Designing an antibody against a Knr4/Smi1-like protein

The target was a Knr4/Smi1-like domain-containing protein from Actinomycetes, possibly a single domain of it: MNAPASERELRDLEAALGQSLPRALRELLLVSDGVVDADGTDVVWSAEHIGLTNAEFRGSADFRMLYMPFDALVFFGDNGGGDQFAAVRTPERDDVFVWDHENDSRTWVAARLETYLRGALSRPGEDWYR

The starting binder was an antibody Fv: VH: QVQLQESGPGLVKPSETLSLTCTVSGFSVSSSFWHWVRQAPGKGLEWLGVIYGEGRTAYNTPFTSRLTISVDTSKNQFSLKLSSVTAADTAVYYCARLVHLGALHWGQGTLVTVSS VL: EIVLTQSPDFQSVTPKEKVTITCRASQSVSSFLHWYQQKPDQSPKLLIKHASTLQSGIPSRFSGSGSGTDFTLTINSLEAEDAATYYCQQSHDFPYTFGQGTKLEIK

A model of the two together, with the target as the first chain:
């Protein structure tokens, strides 16, 4: 369990993203600033990590060279092997998708964050969402 | 603890090909963006190009006809070849790894002099 | 191509004082602007990434600010080892481009 993110940190993150976080994610971060599984994988990143990673995905020249745009997604966690999980924010939805770093696919995983967390935390070290 | 070390001839004759290798330790060459940047003596920094893994490249426009960047995964190295060099290509050449958001971690640099 | 213009080109500075270096981009680079320190005969060293994020191992007297076209590197309480040339670099678009550099000397 990490120390909680502050309300100020989350407001700064939302301002940087230009949109609100999914409510469940925001509430989780106010309890724990990130969530790590038994294998040490950041299944939910800290608020700072979320901000930096989404800025890279959305705006860096390097990512534009390789991938389709990420502006509709907010990434918040990973599987320890390069795949990363996101909520859809344009339109605003609670669905969780996984981005496959090897082929740029964006595939539905769960209807909401709680379902994602049960999968990720109950089966550490597995690609449970496949 | 990623370390980058440039190597290659320090002297190249005009019209020949400048060839440099960057040896990577502490990180797999196939899993990052690898850049080349140069700095003529007493001058500023000039970006040459980038390669990701084994395939995709982007080159700075003046160099598109002369520059090749490539990767050798078996030796954990990436390389630069610059053809048809002139004295204007005399510079310290740096290899660099993308750290985050386009910020770079630099090797030590190697001086290449183009002279008869 | 995005041109980065630094100011000043050169500054002689008294130890313990605050130093401000600016970088202006010819078009918006969002926050994809980075600062490097280069000492004679050394490679550039990353100080600040993404406009304001301090790189691990860099003293807290260094800070960065700005977004869009106007960026600032600040050194609070300058120390003798801070004598160097400083460069900004953008990564918003290829080609990556660098400012012309700002040389700081100690009085």
């Amino acid at each position: 369990m990490n120390a909680p993110a502050s309300e100020r940190e989350l407001r700064d993150l939302e301002a940087a993203l230009g949109q609100s976080l999914p409510r469940a994610l925001r509430e989780l971060l106010l309890v724990s600033d990130g969530v790590v599984d038994a294998d040490g994988t950041d299944v939910v990143w800290s608020a700072e990590h979320i901000g930096l990673t989404n800025a890279e995905f959305r705006g860096s020249a390097d990512f534009r060279m390789l991938y389709m745009p990420f502006d509709a997604l907010v990434f918040f966690g990973d599987n320890g092997g390069g795949d990363q999980f996101a909520a859809v924010r344009t339109p605003e939805r609670d669905d969780v998708f996984v981005w496959d770093h090897e082929n740029d696919s964006r595939t539905w995983v769960a209807a909401r964050l709680e379902t994602y967390l049960r999968g990720a935390l109950s089966r550490p070290g597995e690609d449970w969402y496949r | 603890q990623v370390q980058l070390q440039e190597s290659g001839p320090g002297l190249v004759k005009p019209s020949e090909t400048l060839s440099l290798t960057c040896t990577v330790s502490g990180f797999s060459v196939s899993s990052s963006f690898w850049h080349w940047v140069r700095q003529a003596p007493g001058k500023g920094l000039e970006w040459l190009g980038v390669i990701y893994g084994e395939g995709r490249t982007a080159y700075n426009t003046p160099f598109t006809s002369r520059l090749t960047i490539s990767v050798d995964t078996s030796k954990n190295q990436f390389s630069l070849k610059l053809s048809s060099v002139t004295a204007a290509d005399t510079a310290v050449y740096y290899c660099a790894r993308l750290v985050h958001l386009g910020a770079l971690h630099w090797g030590q640099g190697t001086l290449v002099t183009v002279s008869s | 191509e995005i041109v980065l213009t630094q100011s000043p080109d050169f500054q002689s500075v008294t130890p313990k004082e605050k130093v401000t270096i600016t970088c202006r981009a010819s078009q918006s680079v969002s926050s994809f602007l980075h600062w490097y320190q280069q000492k004679p005969d050394q490679s550039p060293k990353l100080l600040i990434k993404h406009a304001s994020t301090l790189q691990s191992g860099i003293p807290s007297r260094f800070s960065g600010s700005g977004s869009g076209t106007d960026f600032t590197l600040t050194i609070n309480s300058l120390e003798a080892e801070d004598a160097a040339t400083y460069y900004c670099q953008q990564s918003h678009d290829f080609p990556y481009t660098f400012g012309q550099g700002t040389k700081l000397e100690i009085k």

Residues are numbered sequentially along each chain, not by an antibody convention. The site centred on a mostly helical stretch of the target, from A55 to L66. Heavy-chain F33, V50, Y52 and R56 gathered around the target's hydrophobic M65 and L66, while heavy-chain L101 and light-chain F32 covered the end near target A55. The light-chain CDR3 loop met the middle, where target D62 and R64 presented opposite charges.

All structures and outcomes here were computed, and none was measured in an experiment. Each variant was made from, and compared with, the best design so far, called the parent sequence.

1. With heavy-chain H100E, predicted binding stayed put. This CDR3 histidine only grazed target E56, and glutamate did the same. The contact was probably too marginal for a second negative charge to matter, and the parent sequence was kept.

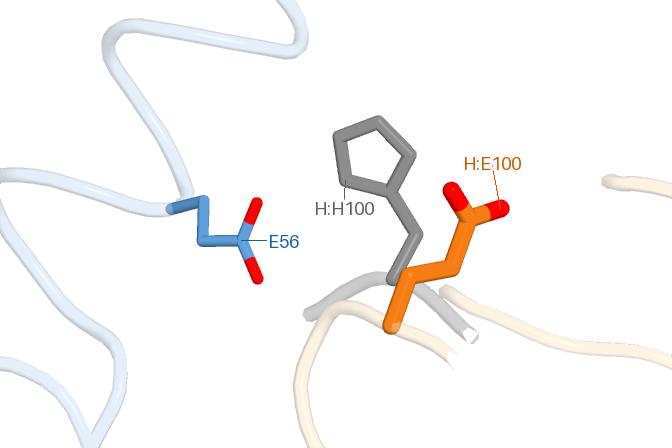
Heavy-chain H100E beside target E56, with the old side chain gray, the new one orange and the target blue, as in all close-ups. Only one of the repeated predictions is pictured each time, with dashes for its possible hydrogen bonds; some don't hold up in repeat predictions, and the text doesn't count them.

2. The variant combining heavy-chain L98H and light-chain H92Q was predicted to bind the target worse. In the two CDR3 loops, the leucine had rested against target D62 and the histidine's backbone had hydrogen-bonded to target R64. The variant could not be placed reliably on the target, and neither mutation could be blamed alone.

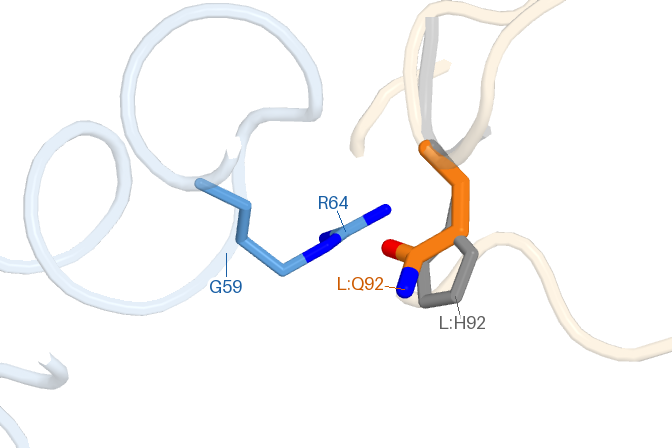
Light-chain H92Q overlaid on the parent's pose, with target G59 and R64.

3. After light-chain H92K and D93S, the binder was expected to bind more loosely. Both positions had engaged target R64, the first through its backbone and the second through a salt bridge. Removing an acid and adding a base beside an arginine is plausibly unfavorable, though no dependable structure emerged to confirm this.

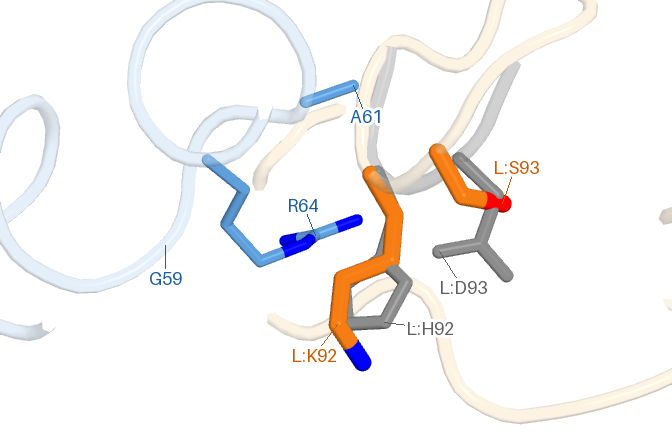
Light-chain H92K and D93S overlaid on the parent's pose, with target G59, A61 and R64.

4. When the binder carried heavy-chain F33M and R56P, its predicted affinity fell. The CDR1 phenylalanine had lain against target D62, M65 and L66, and the CDR2 arginine had hydrogen-bonded to the backbone of M65 and L66. Methionine lacks a flat ring and proline cannot donate such bonds, so either might have hurt; the new contacts were uncertain.

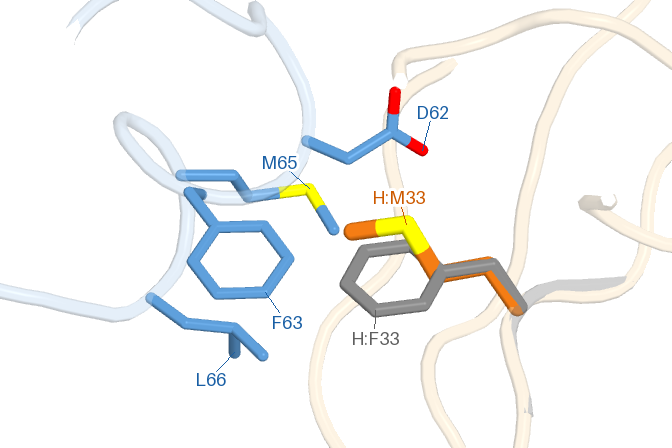
Heavy-chain F33M overlaid on the parent's pose, with target D62, F63, M65 and L66.

5. For light-chain S91F with Y96V, the computed consequence was that binding worsened. The serine had made a backbone-to-backbone hydrogen bond with target A61, and the tyrosine had hydrogen-bonded to target D62. Shifting bulk from one CDR3 position to another may have distorted the loop, but the variant's placement was too doubtful to tell.

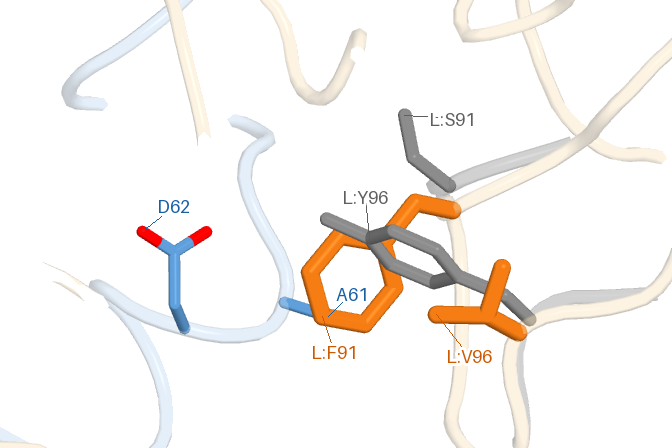
Light-chain S91F and Y96V with target A61 and D62.

6. The heavy-chain T57K variant's modelled engagement with the target remained steady. This CDR2 threonine skimmed target M65, and lysine skimmed both M65 and L66, as befits a position at the rim. Elsewhere, heavy-chain L101 gained contact with target L52, to no clear benefit. The mutation was not carried forward.

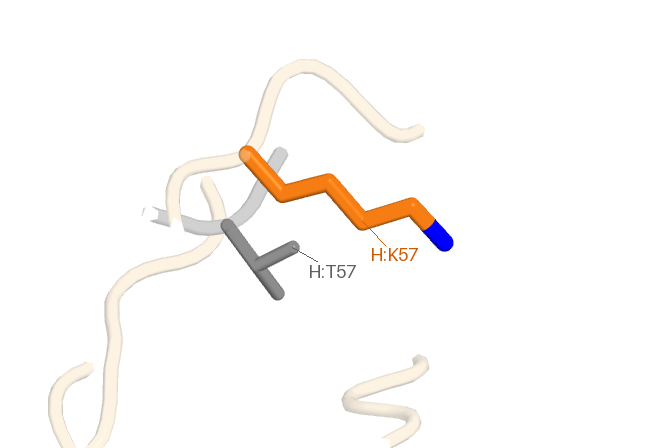
Heavy-chain T57K, with no target residue near enough to be drawn.

7. With light-chain F32L, predicted binding went down. The CDR1 ring had covered target A55, G59 and S60, whereas the leucine variant had no trustworthy bound arrangement. Such small residues offer a shallow surface, which a broad aromatic face probably covers better than a branched side chain.

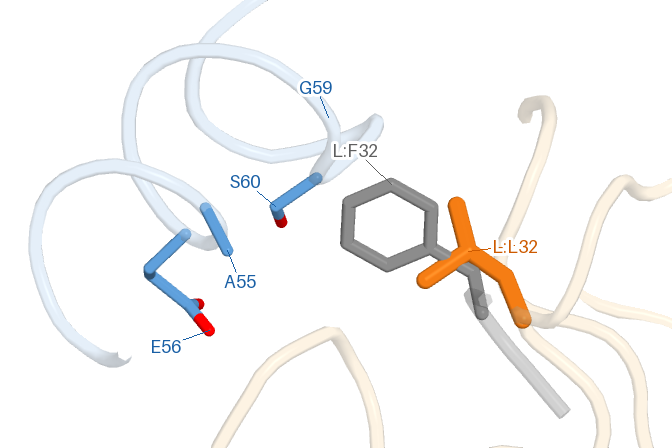
Light-chain F32L with target A55, E56, G59 and S60.

8. The light-chain D93Q variant was predicted to bind the target worse. Neutral glutamine could not preserve the aspartate's salt bridge to target R64. With the new complex poorly defined, it was unclear whether the cause was the lost charge or the longer polar side chain.

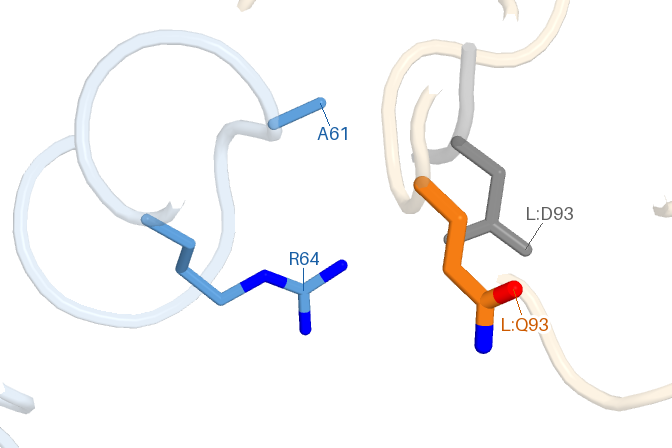
Light-chain D93Q with target A61 and R64.

9. After light-chain D93I, the binder was expected to bind as before. Isoleucine also gave up the salt bridge and only brushed target A61 and R64. Meanwhile, light-chain H92 gained packing and a hydrogen bond at the backbone of target G59, and heavy-chain F33 reached target F63. These gains may have compensated, so lost charge alone did not explain the glutamine result. The starting design remained the parent sequence.

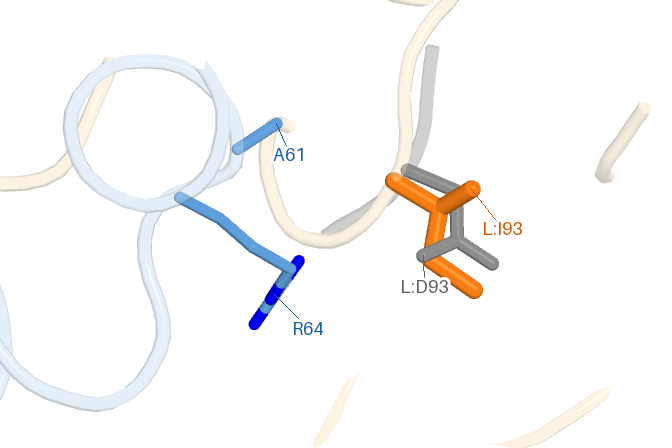
Light-chain D93I with target A61 and R64.

10. When the binder carried light-chain Y96E, its predicted affinity rose. The local contact did not explain this, since a hydrogen bond to target D62 gave way to a normally repulsive pairing of acids. The benefit may have come from rearrangement elsewhere: heavy-chain F33 gained target F63 and Y67, and heavy-chain Y52 moved from target L66 to Y67. This variant became the parent sequence.

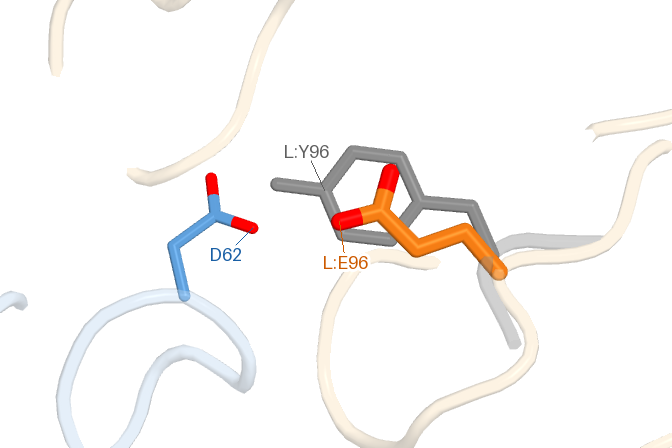
Light-chain Y96E with target D62, the earlier binder overlaid on the variant's pose.

11. For heavy-chain S31H with F33Y, the computed consequence was that binding worsened sharply. In CDR1, the serine had hydrogen-bonded to the backbone of target G81, and the phenylalanine had nestled among target D62, F63, L66 and Y67. Both replacements were larger, so crowding was possible, but no reliable structure was obtained and their effects could not be separated.

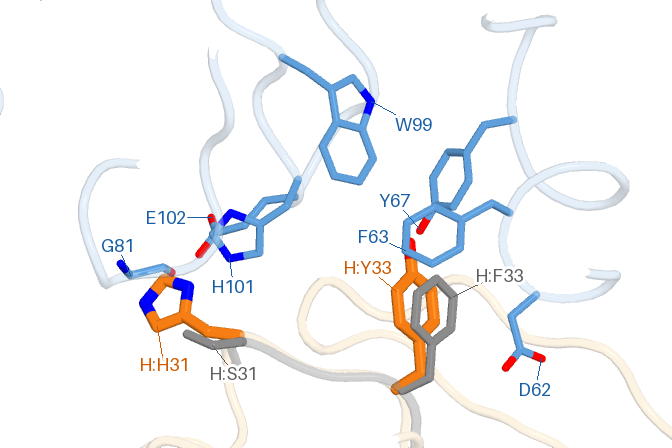
Heavy-chain S31H and F33Y overlaid on the parent's pose, with target D62, F63, Y67, G81, W99, H101 and E102.

12. With heavy-chain F33L and A58L, modelled engagement faded greatly. The first mutation removed the ring lying against target D62, F63, L66 and Y67, and the second added bulk in CDR2 where alanine had just reached L66. Lost aromatic packing or a new clash could have been responsible, though the bound geometry was unresolved.

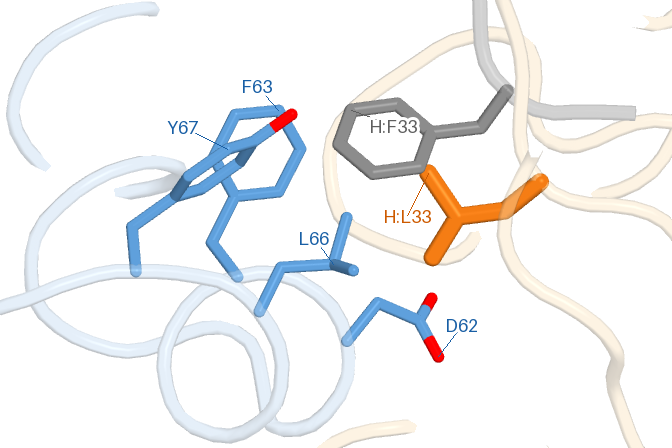
Heavy-chain F33L with target D62, F63, L66 and Y67.

13. With heavy-chain F33Y and H35K, predicted binding went up. Tyrosine kept the ring against target F63, L66 and Y67 and added a hydrogen bond to Y67. Lysine, also in CDR1, turned a hydrogen bond with target D62 into a salt bridge, perhaps easing that acid's repulsion with light-chain E96. Among other shifts, heavy-chain Y52 left target Y67 to hydrogen-bond with target H101. Because F33Y also appeared in variant 11, the accompanying mutation evidently mattered. Both mutations entered the parent sequence.

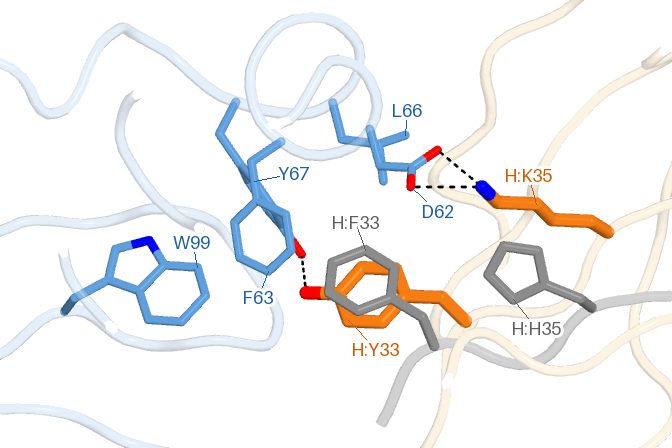
Heavy-chain F33Y and H35K with target D62, F63, L66, Y67 and W99.

14. The variant combining heavy-chain R56M and light-chain F94L was predicted to bind about as well. Methionine lost the arginine's hydrogen bonds to the backbone of target L66 and N103 but lay against M65 and L66. Leucine kept the phenylalanine's contact with target M65 and added A61. Heavy-chain Y52 gained target D62 and M65, while heavy-chain Y33 lost its packing against F63 and Y67. The exchanges apparently balanced, and neither mutation was kept.

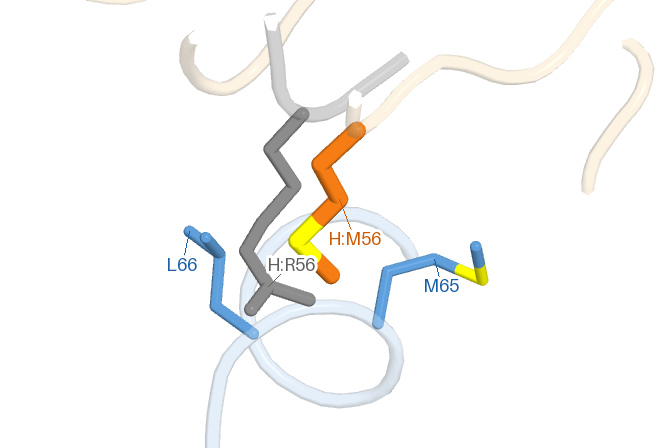
Heavy-chain R56M with target M65 and L66, the earlier binder overlaid on the variant's pose.

15. After heavy-chain Y52I and light-chain F32S, the binder was expected to bind far more loosely. The tyrosine had leaned on and hydrogen-bonded to target H101, and the phenylalanine had covered target G59 and S60. With both rings gone, no convincing complex was found. This agreed with variant 7, although each mutation's share was unknown.

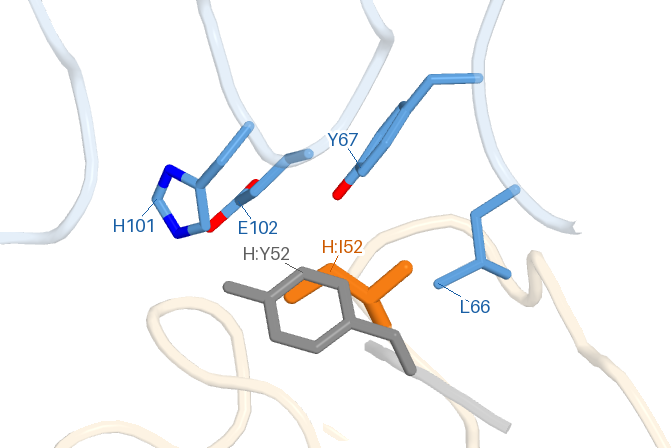
Heavy-chain Y52I with target L66, Y67, H101 and E102.

16. When the binder carried heavy-chain L98N, its predicted affinity fell steeply. Leucine had made only glancing contact with target E56, D62 and F63, and asparagine retained just a trace with D62. Yet the neighbors shifted: heavy-chain Y33 lost packing against target Y67, V50 left target L66, and Y52 lost its hydrogen bond to target H101. New contacts with target D62, M65 and L66 did not make up for this. The leucine may have been a hydrophobic support for the surrounding loops.

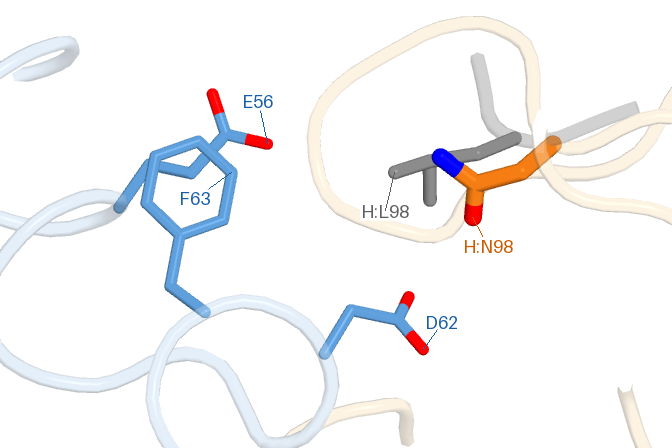
Heavy-chain L98N with target E56, D62 and F63.

17. For heavy-chain E54K with light-chain D93V, the computed consequence was that binding improved. The CDR2 glutamate had lacked a stable partner, whereas lysine formed a salt bridge with target E102. Valine surrendered the bridge to target R64 and lightly touched A61, while light-chain H92 settled against target G59. Since the similar D93I had been neutral, the lysine was a plausible source of the gain, but it was never tested alone. Both mutations were kept.

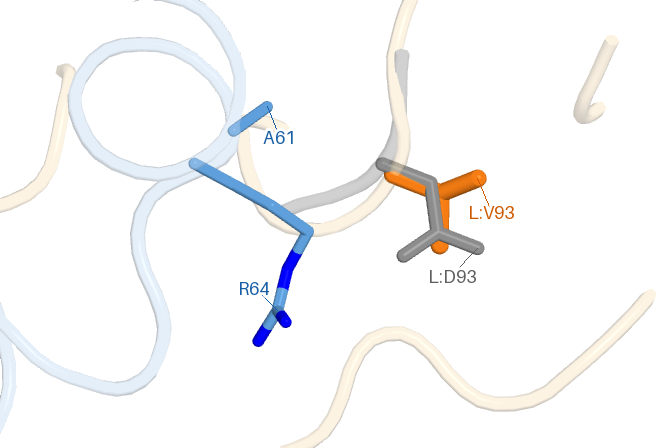
Light-chain D93V with target A61 and R64.

Variant 17 was the best design overall, carrying heavy-chain F33Y, H35K and E54K with light-chain D93V and Y96E. It was predicted to bind far better than the start, with moderate confidence in its modelled interface. Its sequence was: VH: QVQLQESGPGLVKPSETLSLTCTVSGFSVSSSYWKWVRQAPGKGLEWLGVIYGKGRTAYNTPFTSRLTISVDTSKNQFSLKLSSVTAADTAVYYCARLVHLGALHWGQGTLVTVSS VL: EIVLTQSPDFQSVTPKEKVTITCRASQSVSSFLHWYQQKPDQSPKLLIKHASTLQSGIPSRFSGSGSGTDFTLTINSLEAEDAATYYCQQSHVFPETFGQGTKLEIK

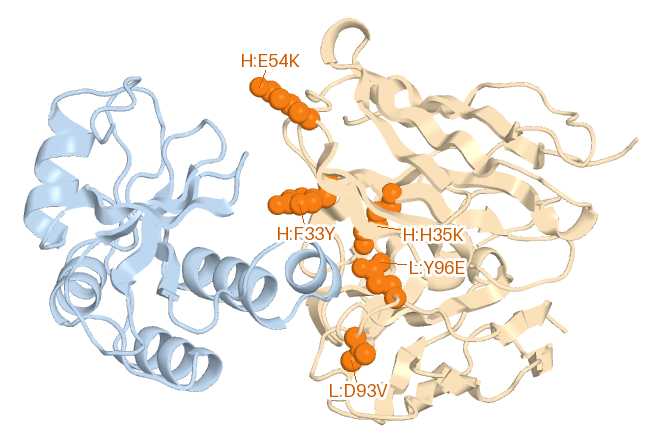
The whole final complex, with the target pale blue, the binder pale orange and side chains that differ from the start as orange spheres.

The predictions favored aromatic cover of the target's helical stretch: a ring at heavy-chain 33 against target F63, L66 and Y67, and another at light-chain 32 over target A55, G59 and S60. They also favored lysines at heavy-chain 35 and 54, facing target D62 and E102, although each arrived with a second mutation. Glutamate was preferred to tyrosine at light-chain 96, for reasons its own contact left unclear.

Around these, nonpolar heavy-chain V50 and L101 and light-chain F94 supplied packing, while heavy-chain Y52 and R56 and light-chain S91 and H92 supplied hydrogen bonds. The salt bridge from light-chain 93 to target R64 appeared dispensable when isoleucine or valine stood there.

The predictions disfavored glutamine at light-chain 93, polar replacements for heavy-chain L98, and every variant that removed the ring at heavy-chain 33 or light-chain 32. Proline at heavy-chain 56 and extra bulk at heavy-chain 31 or 58 or light-chain 91 also warranted caution, though that evidence came only from paired mutations.